# Redesigning a minibinder for an enterococcal PTS IIA protein

The target is a PTS sugar transporter subunit IIA from an unclassified *Enterococcus*; proteins of this family relay phosphate during bacterial sugar uptake.

Target sequence: MFNVFKKSKTNNQNESQVIYAMISGYLKPITQVADDVFSAKMMGDGFAIEPSDNVIYAPSDGEIISIFPTKHAITLKLSNGAEILIHIGIDTVELEGEPFTILVNAGDSVSRQTPLAEVNFEQIKQAQKVTDVLFIITNSDQYLLKPNEVNTGNVELGSQVLNLARK

The binder is an 86-residue helical minibinder.

Starting design: LERAWEIAIELAEKLLNGEITPEELMEEAKRRLGDEFPSEAFKLIDYVMAPSAFSNPPDDEEVRENIRKLLRYVKKEREEWRERNR

Co-folded model of the target and the binder:
């Protein structure tokens, strides 16, 4: 009987993973971001938060894979295998790292209590750039998002945003 | 400026083929373009780096096809930029 396993002794690849707000702010679907590539989900499905705080935390349990040389983006792999891009602002690669202080290294294990970056969002605004913090699943075709579209509105850091299960 | 677009597209295609890493792409772009690094090349680099960070070359065919769509989109953006900046 293949249903004998009712406990959570599944490997991490099969677990439903809760995704938490990485920062306090205004949560919205990725389709509402002011960038045609992100909003068309060409980078993957996800969501954005218009930030009201300055420190970005990991959205769930995983491992840091890379930090972009310009420090505006971090990639991490979740315990269930989801490949995540955390992208800070829109067109912020052009700021060449100035607003960003990265608090982690590639290879680090993280959880929702792990700070990833401290961000000078005022400097981003002064450069006339959008400050949205993006959560993108670059392999999203392999995952089921519940809900399919996030609830819009104010969220606190660490609030549950969605569940992500491997298909 | 025309040369900047050619360099950015070349590097993005190398990234898609696994010939360079995202870090190498960024370093090479800054080295070859210097202080004339245009915002459109920044967009191209920004869009293609993430998928390649997880697998180089990306091993998921849908991810690879999305990168090809991004390259087509960027080439179109370059043409529209040229029209605005003649």
């Amino acid at each position: 009987m293949f249903n004998v396993f009712k406990k959570s002794k599944t490997n991490n690849q099969n677990e439903s993973q809760v995704i938490y707000a990485m920062i306090s702010g205004y949560l919205k679907p990725i389709t509402q971001v002011a960038d045609d590539v992100f909003s068309a989900k060409m980078m993957g499905d996800g969501f954005a938060i218009e930030p009201s705080d300055n420190v970005i935390y990991a959205p769930s349990d995983g491992e840091i894979i890379s930090i972009f040389p310009t420090k505006h983006a971090i990639t991490l792999k979740l315990s269930n295998g989801a490949e995540i891009l955390i992208h800070i602002g829109i067109d912020t690669v052009e700021l060449e790292g100035e607003p960003f202080t990265i608090l982690v290294n590639a290879g680090d294990s993280v959880s929702r209590q792990t700070p990833l970056a401290e961000v000078n969002f005022e400097q981003i605004k002064q450069a006339q750039k959008v400050t949205d913090v993006l959560f993108i699943i670059t392999n999203s075709d392999q995952y089921l998002l519940k809900p399919n579209e996030v609830n819009t509105g104010n969220v606190e850091l660490g609030s549950q945003v969605l569940n992500l299960a491997r298909k | 400026l025309e040369r900047a677009w050619e360099i950015a597209i070349e590097l993005a295609e190398k990234l898609l083929n696994g010939e360079i890493t995202p870090e190498e792409l960024m370093e090479e772009a800054k080295r070859r373009l210097g202080d004339e690094f245009p915002s459109e090349a920044f967009k191209l680099i920004d869009y293609v780096m993430a998928p390649s960070a997880f697998s180089n070359p990306p091993d998921d065919e849908e991810v690879r096809e999305n990168i090809r769509k991004l390259l087509r989109y960027v080439k179109k953006e370059r043409e529209e930029w040229r029209e605005r900046n003649r």

The structures and outcomes below were all computed. None was measured, so treat each effect as a model's reasonable guess.

In the starting model, the binder's third helix lay across the middle of the site. Its Asp46 hydrogen-bonded to the target's His72 and His87, and its Tyr47 reached Asp35 while packing on Val37, Phe38 and Met43. Just past that helix, the binder's Phe54 sat among the target's Ile65, Thr75, Leu76 and Ile84. Helix 2 contributed Met26, against Pro69 and Thr70, and Lys30, paired with Glu96. Helix 4 placed Leu70 and Tyr73 against Val37 and Met42. The target surface is therefore mixed: greasy patches, two histidines and many acidic residues.

Each candidate was made from the incumbent, the best design so far, and compared with it.

## 1. D60E

The first mutation was in the loop before helix 4. Asp60 hydrogen-bonded to the target's Gln142, and glutamate keeps its negative charge on a longer side chain.

This candidate underperformed the incumbent in silico, so the starting design stayed. Glu60 made no steady contact with the target. The salt bridge from the binder's Lys30 to Glu96 also disappeared, while Lys43 gained one with Asp91. The likely reason is that the longer side chain no longer suited the spot beside Gln142.

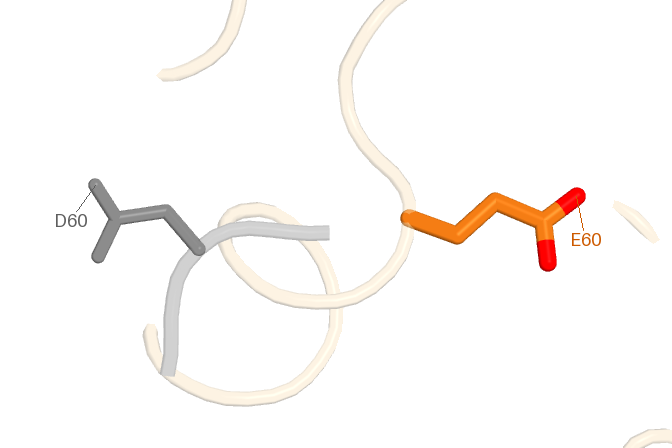
D60E, with the old side chain in gray and the new one in orange; target residues are blue in these close-ups, though none lies near enough to be drawn here. Here and below, any dashes link polar atoms that lie close in one sampled model; only those that persist from model to model count as bonds in the text.

## 2. K30L + P51L

Two mutations came together. On helix 2, Lys30 formed a salt bridge with the target's Glu96. On helix 3, Pro51 only grazed Met43.

The pair was predicted to strengthen binding, and this candidate became the incumbent. Leu30 packed on Thr70, and Leu51 packed on Met43. Greasy contact with Met43 is a plausible source of the gain, but the two mutations were never separated. The result does suggest that the Lys30 salt bridge was dispensable in this pairing.

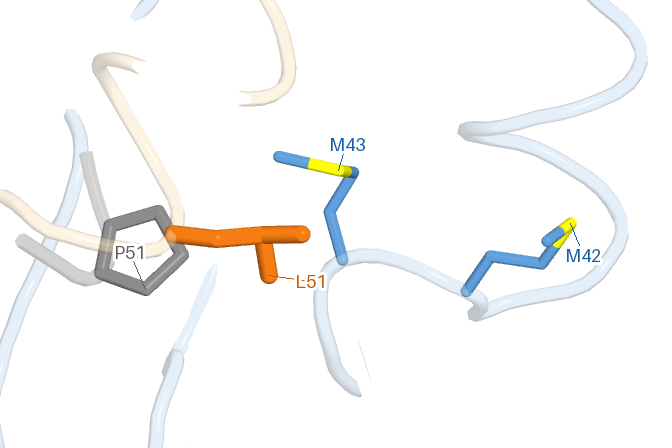
P51L beside the target's Met42 and Met43.

## 3. F42R

Phe42, on helix 3, packed on the target's Val93, close to Glu94 and Glu96. Arginine replaced its aromatic ring with a long, positively charged chain.

The mutation was computed to be unfavorable, and the incumbent stayed. Arg42 packed on Glu94 and formed a salt bridge with Glu96, but lost the packing on Val93. Opposite charges alone evidently did not make up the difference in the model.

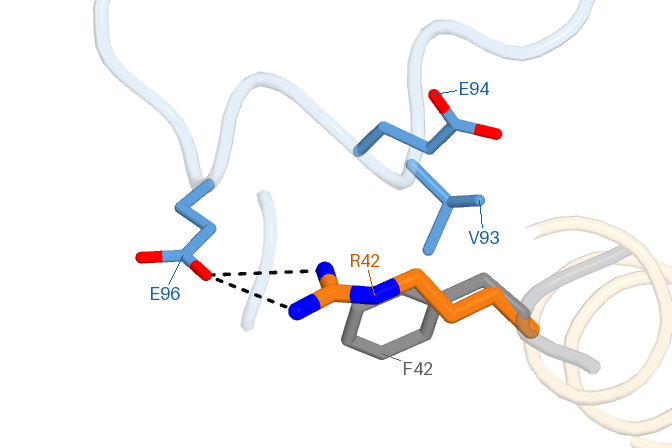
F42R near the target's Val93, Glu94 and Glu96.

## 4. F42I

The same position was tried with isoleucine, which is greasy like Phe42 but smaller and not aromatic. The residue being replaced again packed on Val93.

The candidate came out level with the incumbent, which was kept. Ile42 packed on both Val93 and Glu94. An aromatic ring therefore seems unnecessary here, since a smaller greasy side chain did about as well.

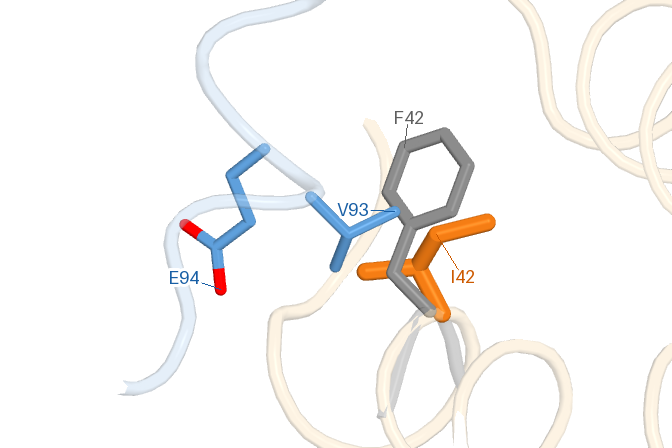
F42I against the target's Val93 and Glu94.

## 5. D46L + L70E

This candidate swapped character at two places. Asp46, on helix 3, hydrogen-bonded to His72 and His87 and became a leucine. Leu70, on helix 4, packed on Val37 and became a glutamate.

The double mutant was predicted to weaken binding by a large margin, and the incumbent stayed. The binder shifted in its pose. Leu46 packed on Phe68 without the histidine hydrogen bonds, Glu70 only brushed Met42, and Tyr47 lost its hydrogen bond to Asp35. Losing polar partners for the histidines and placing a charge near greasy Val37 could each have hurt; this pair cannot say which mattered more.

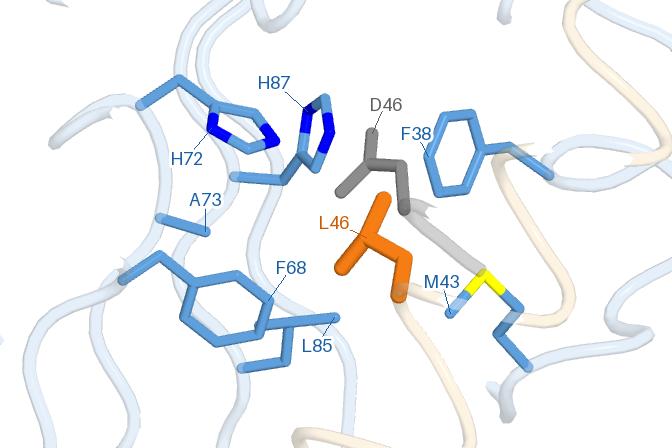
D46L among the target's Phe38, Met43, Phe68, His72, Ala73, Leu85 and His87.

## 6. S39E + K43N

Ser39, in the loop before helix 3, hydrogen-bonded to the target's Glu94. Lys43, on helix 3, formed salt bridges with Asp35 and Asp91. The mutations made the first residue negative and the second neutral.

In silico, the candidate neither gained nor lost noticeably, and the incumbent stayed. Glu39 sat near the like-charged Asp91 and Glu94 but found a salt bridge with Lys129, while Asn43 kept a hydrogen bond to Asp91. Gains and losses may have offset each other.

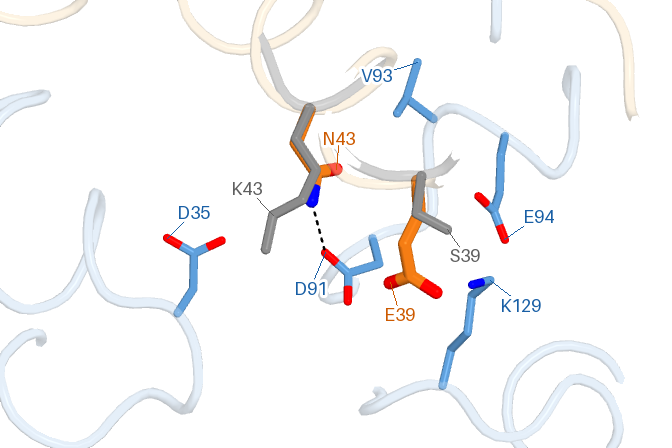
S39E and K43N near the target's Asp35, Asp91, Val93, Glu94 and Lys129.

## 7. A50K + F54V

Ala50, near the end of helix 3, packed on Leu85. Phe54, in the following loop, filled a patch formed by Ile65, Thr75, Leu76, Glu83 and Ile84. They became lysine and valine.

This was computed to be strongly unfavorable, so the incumbent stayed. Lys50 made many contacts, including hydrogen bonds to His72 and His87, but Val54 lost Leu76 and Ile84. Putting a long charged chain where a small residue had been, and shrinking the aromatic one, are both plausible causes. The pair does not divide the blame.

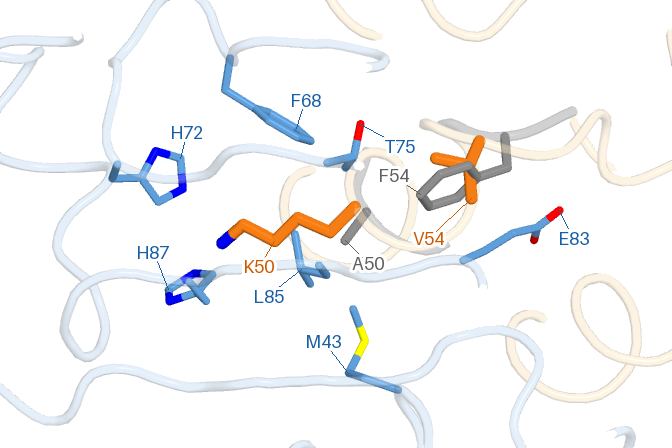
A50K and F54V among the target's Met43, Phe68, His72, Thr75, Glu83, Leu85 and His87.

## 8. F42Y

Back at position 42, Phe42 still packed on Val93. Tyrosine keeps the ring and adds a hydroxyl group.

The candidate underperformed in silico and was not carried forward. Tyr42 packed on Val93 and Glu94 and hydrogen-bonded to Glu96, so its contacts looked richer than before. They do not explain the result.

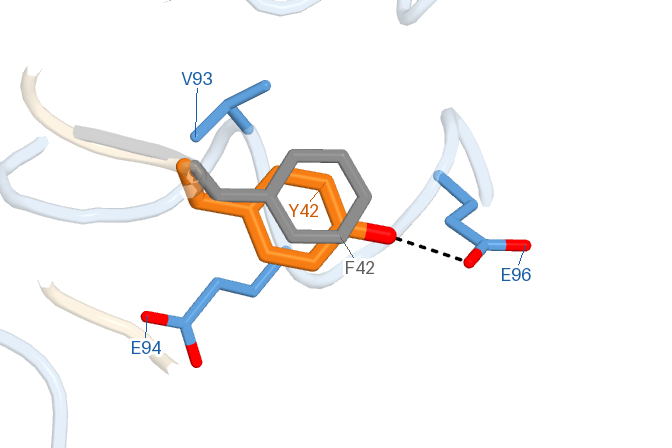
F42Y near the target's Val93, Glu94 and Glu96.

## 9. F42S

Serine was next at this position, replacing the ring that packed on Val93 with a small polar side chain.

The mutation was predicted to strengthen binding, and the candidate became the incumbent. Ser42 packed on Glu94 and hydrogen-bonded to it, while Ser39 gave up its own hydrogen bond to the same residue. Elsewhere, Asp46 regained packing on His87. A small polar residue probably suits this acidic edge better than a bulky one.

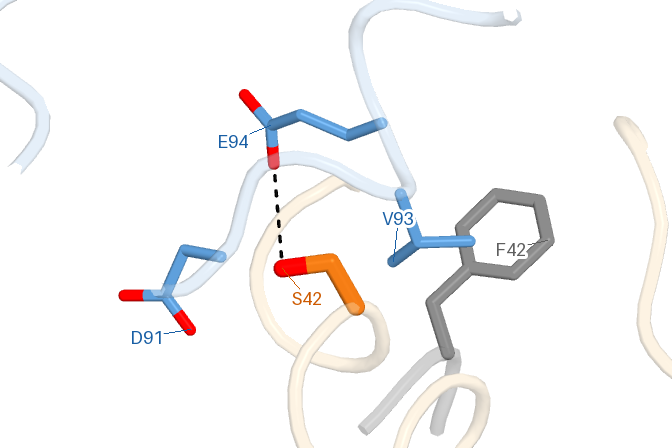
F42S near the target's Asp91, Val93 and Glu94.

## 10. F54S + D60N

Phe54 now also packed on Met43 and Thr138, while Asp60 barely met Gln142. The mutations introduced a small polar serine and a neutral asparagine.

Together they were computed to be unfavorable, and the incumbent stayed. Ser54 packed on and hydrogen-bonded to Glu83, but the contacts with Met43 and Thr138 were gone. Asn60 had no steady partner. Loss of the large greasy ring is the likelier problem, though the pair does not prove it.

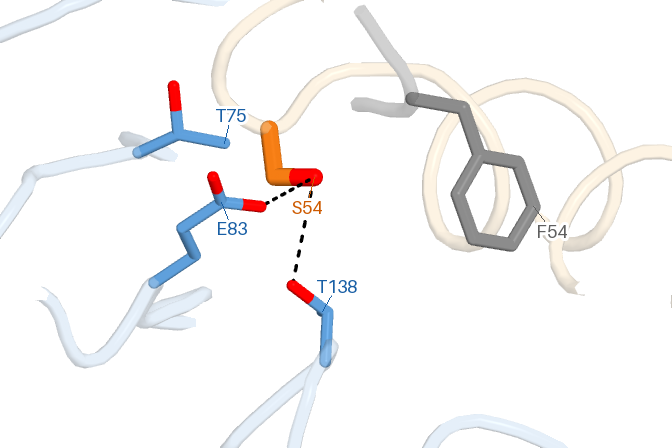
F54S near the target's Thr75, Glu83 and Thr138.

## 11. S42L

Ser42 hydrogen-bonded to Glu94. Leucine swapped that polar group for a larger, greasy side chain.

The candidate was predicted to bind less well than the incumbent, which stayed. Leu42 packed on Val93 and Glu94, but the hydrogen bond was lost, as were Asp46's packing on His87 and Tyr47's on Asp35. Grease beside an acidic residue is a reasonable suspect.

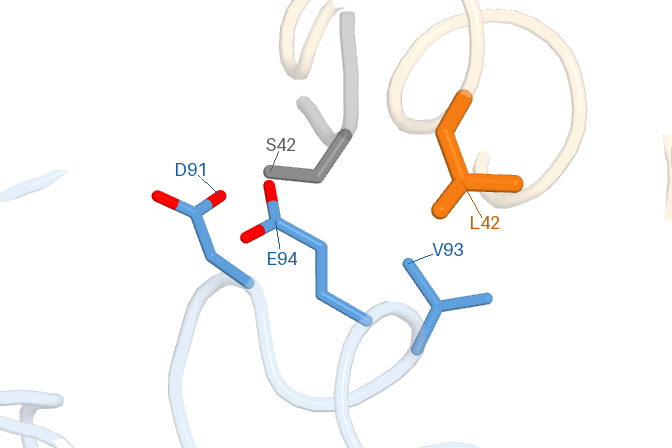
S42L near the target's Asp91, Val93 and Glu94.

## 12. S42V + D46I

Two polar residues on helix 3 became greasy ones. Ser42 hydrogen-bonded to Glu94, and Asp46 to His72 and His87.

The model marked this candidate far below the incumbent, which stayed. Val42 packed on Val93, and Ile46 on Phe68, His72 and Val93, but all of those hydrogen bonds vanished. Leaving the histidines without a polar partner probably contributed, though the mutations were tested only as a pair.

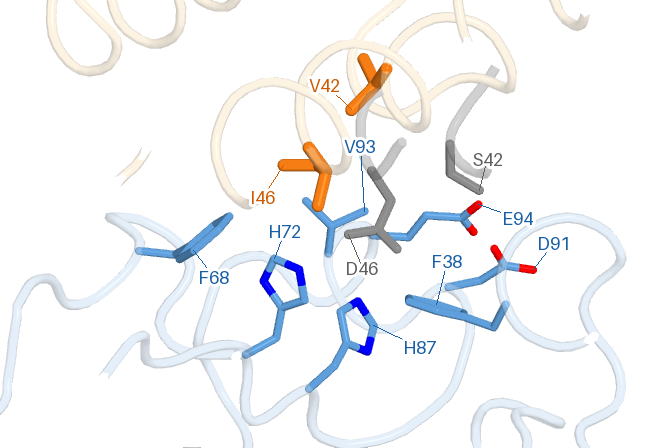
S42V and D46I among the target's Phe38, Phe68, His72, His87, Asp91, Val93 and Glu94.

## 13. F54T + E62N

Phe54 packed on Met43 and Thr138. On helix 4, Glu62 packed on Asp141 despite their matching negative charges. Threonine and asparagine took their places.

Binding was predicted to weaken greatly, and the incumbent stayed. Thr54 packed on Glu83 but lost Met43 and Thr138, while Asn62 still packed on Asp141 without the like charge. Removing that repulsion did not rescue the candidate. The shrunken residue 54 is the likelier cause, without being isolated.

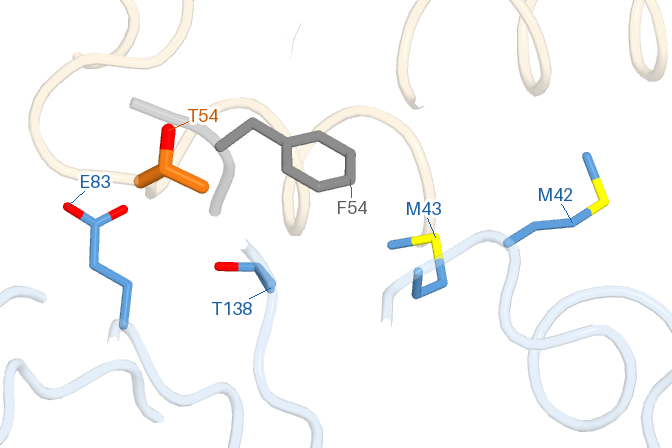
F54T near the target's Met42, Met43, Glu83 and Thr138.

## 14. P38A

Pro38, in the loop before helix 3, had no steady contact with the target. Alanine is smaller and lacks proline's rigid ring.

The mutation was computed to be favorable, and the candidate became the incumbent. Ala38 only skimmed Glu94 and Glu96, but the neighboring Phe37 now packed on Thr70. Relaxing the loop may have helped Phe37 settle; the direct contacts of residue 38 explain little.

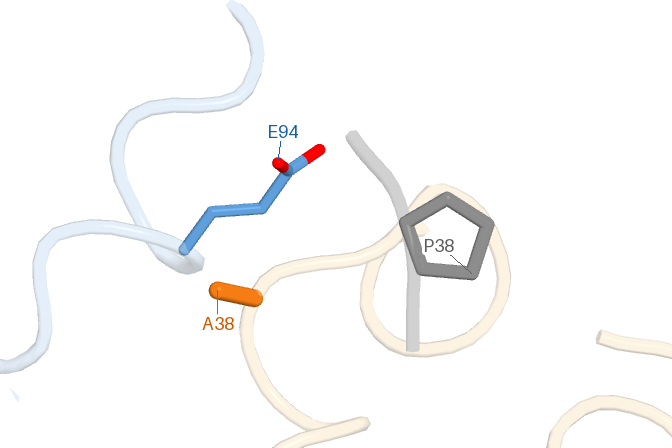
P38A near the target's Glu94.

## 15. S55H

Ser55, in the loop after helix 3, touched nothing steadily on the target. Histidine is larger and aromatic, and can still hydrogen-bond.

The outcome was essentially unchanged, so the incumbent was kept. His55 packed on Glu83 and hydrogen-bonded to it. New contacts at this spot evidently added little in the model.

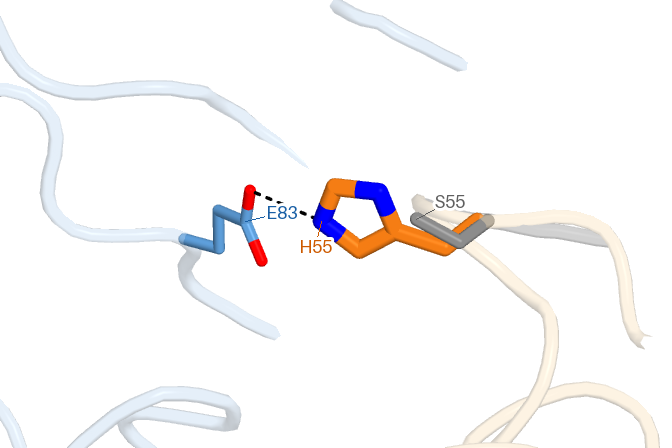
S55H beside the target's Glu83.

## 16. S42L

This mutation returned in the background containing Ala38. Ser42 now only lightly touched Val93 and Glu94.

Again it was predicted to weaken binding, and the incumbent stayed. Leu42 packed on both target residues, but Phe37 lost its packing on Thr70 and Val93, and Asp46 lost His87. The larger side chain may have disturbed its neighbors, costing more than its own contacts returned.

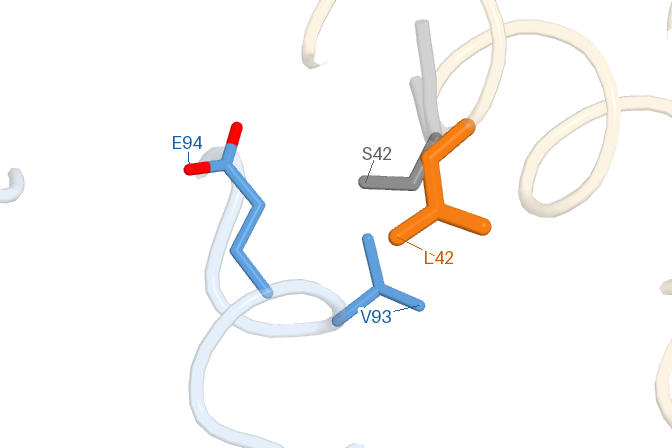
S42L, in the newer background, near the target's Val93 and Glu94.

## 17. A53N + F54Y

Two adjacent loop residues changed. Ala53 grazed Thr75, while Phe54 packed on Ile65, Thr75, Leu76, Glu83 and Ile84. Asparagine is larger and polar; tyrosine adds a hydroxyl group to the ring.

The candidate underperformed in silico, and the incumbent stayed. Asn53 still grazed Thr75, but Tyr54 kept only faint contact with Ile65 and Thr75. The added polarity may not suit this largely greasy patch, although Asn53 could share the blame.

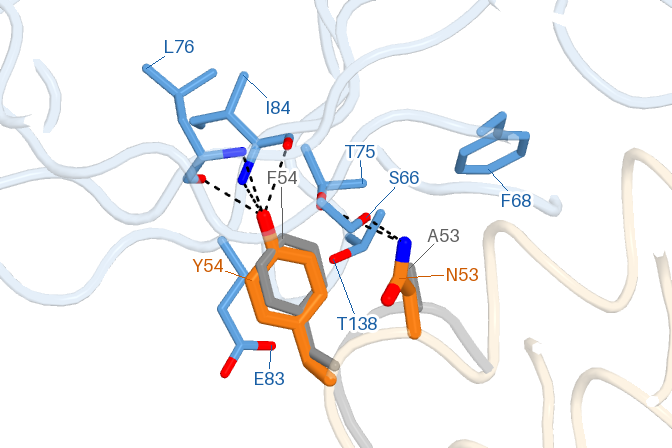
A53N and F54Y among the target's Ser66, Phe68, Thr75, Leu76, Glu83, Ile84 and Thr138.

## 18. Y47S

Tyr47, on helix 3, hydrogen-bonded to Asp35 and packed on Asp35, Val37, Phe38 and Met43. Serine keeps a hydroxyl group but loses the ring.

The mutation was computed to be unfavorable, leaving the incumbent in place. Ser47 packed only on Met43. Lys43 picked up a salt bridge with Asp35, but that did not compensate. The simplest reading is that the ring's broad packing mattered.

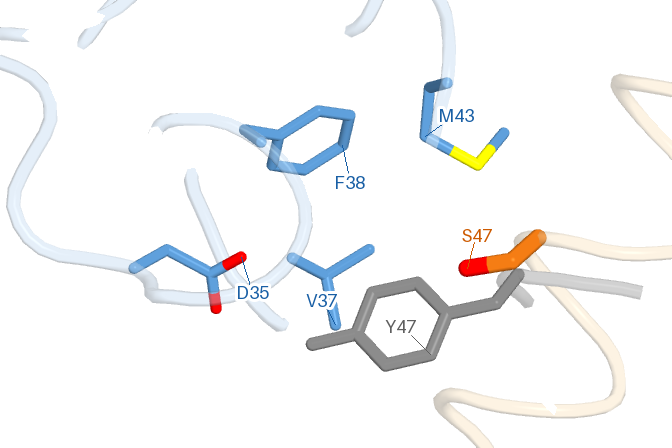
Y47S near the target's Asp35, Val37, Phe38 and Met43.

## The final design

The best design overall was the P38A candidate, which also carried K30L, P51L and F42S. It is predicted to be far better than the starting design.

Final design: LERAWEIAIELAEKLLNGEITPEELMEEALRRLGDEFASEASKLIDYVMALSAFSNPPDDEEVRENIRKLLRYVKKEREEWRERNR

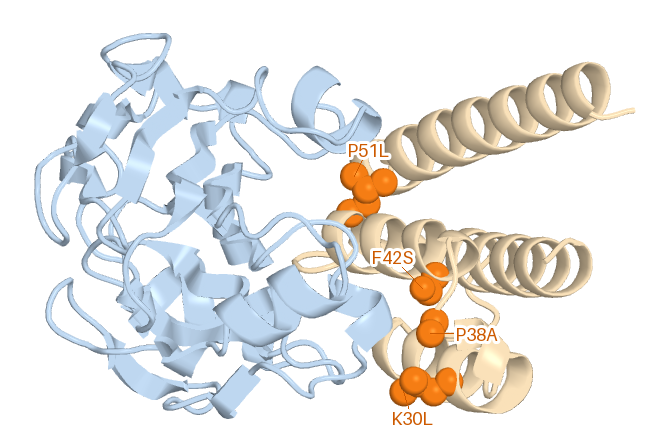
The whole final complex, with the target in pale blue, the binder in pale orange and the side chains that differ from the start as orange spheres.

## What this target wants from a binder

The predictions favor a helix across the site with a polar residue facing the two histidines. Asp46 fills that role. Both greasy replacements came out far worse, though each arrived with a second mutation.

Next to it, position 47 favors a large aromatic residue that can also hydrogen-bond to Asp35. Serine, tested alone, was too little.

Position 54 favors phenylalanine in the patch around Ile65, Thr75, Leu76 and Ile84. Valine, serine, threonine and tyrosine all did worse, but always with a partner mutation, so the case is consistent rather than proven.

Position 42, beside Val93 and Glu94, favors a small polar side chain. Serine beat phenylalanine, while leucine lost to serine twice. Arginine and tyrosine fell short of phenylalanine even though they gained polar contacts with Glu96. More contacts did not mean a better prediction.

Around the edges, alanine was favored over proline at 38, and aspartate over glutamate at 60. Leucines at 30 and 51 helped as a pair, with Leu51 resting on Met43. Position 55 tolerated a change without benefit, as did 39 and 43 together. Leu70 is best left greasy for now, since its only replacement, glutamate, was tested alongside D46L. Met26, Met49 and Tyr73 also touch the target, but they were never changed, so their importance remains open.

The main things to avoid are greasy residues facing the histidines, shrinking the aromatic residues at 47 and 54, and adding bulk at 42 simply to gain contact.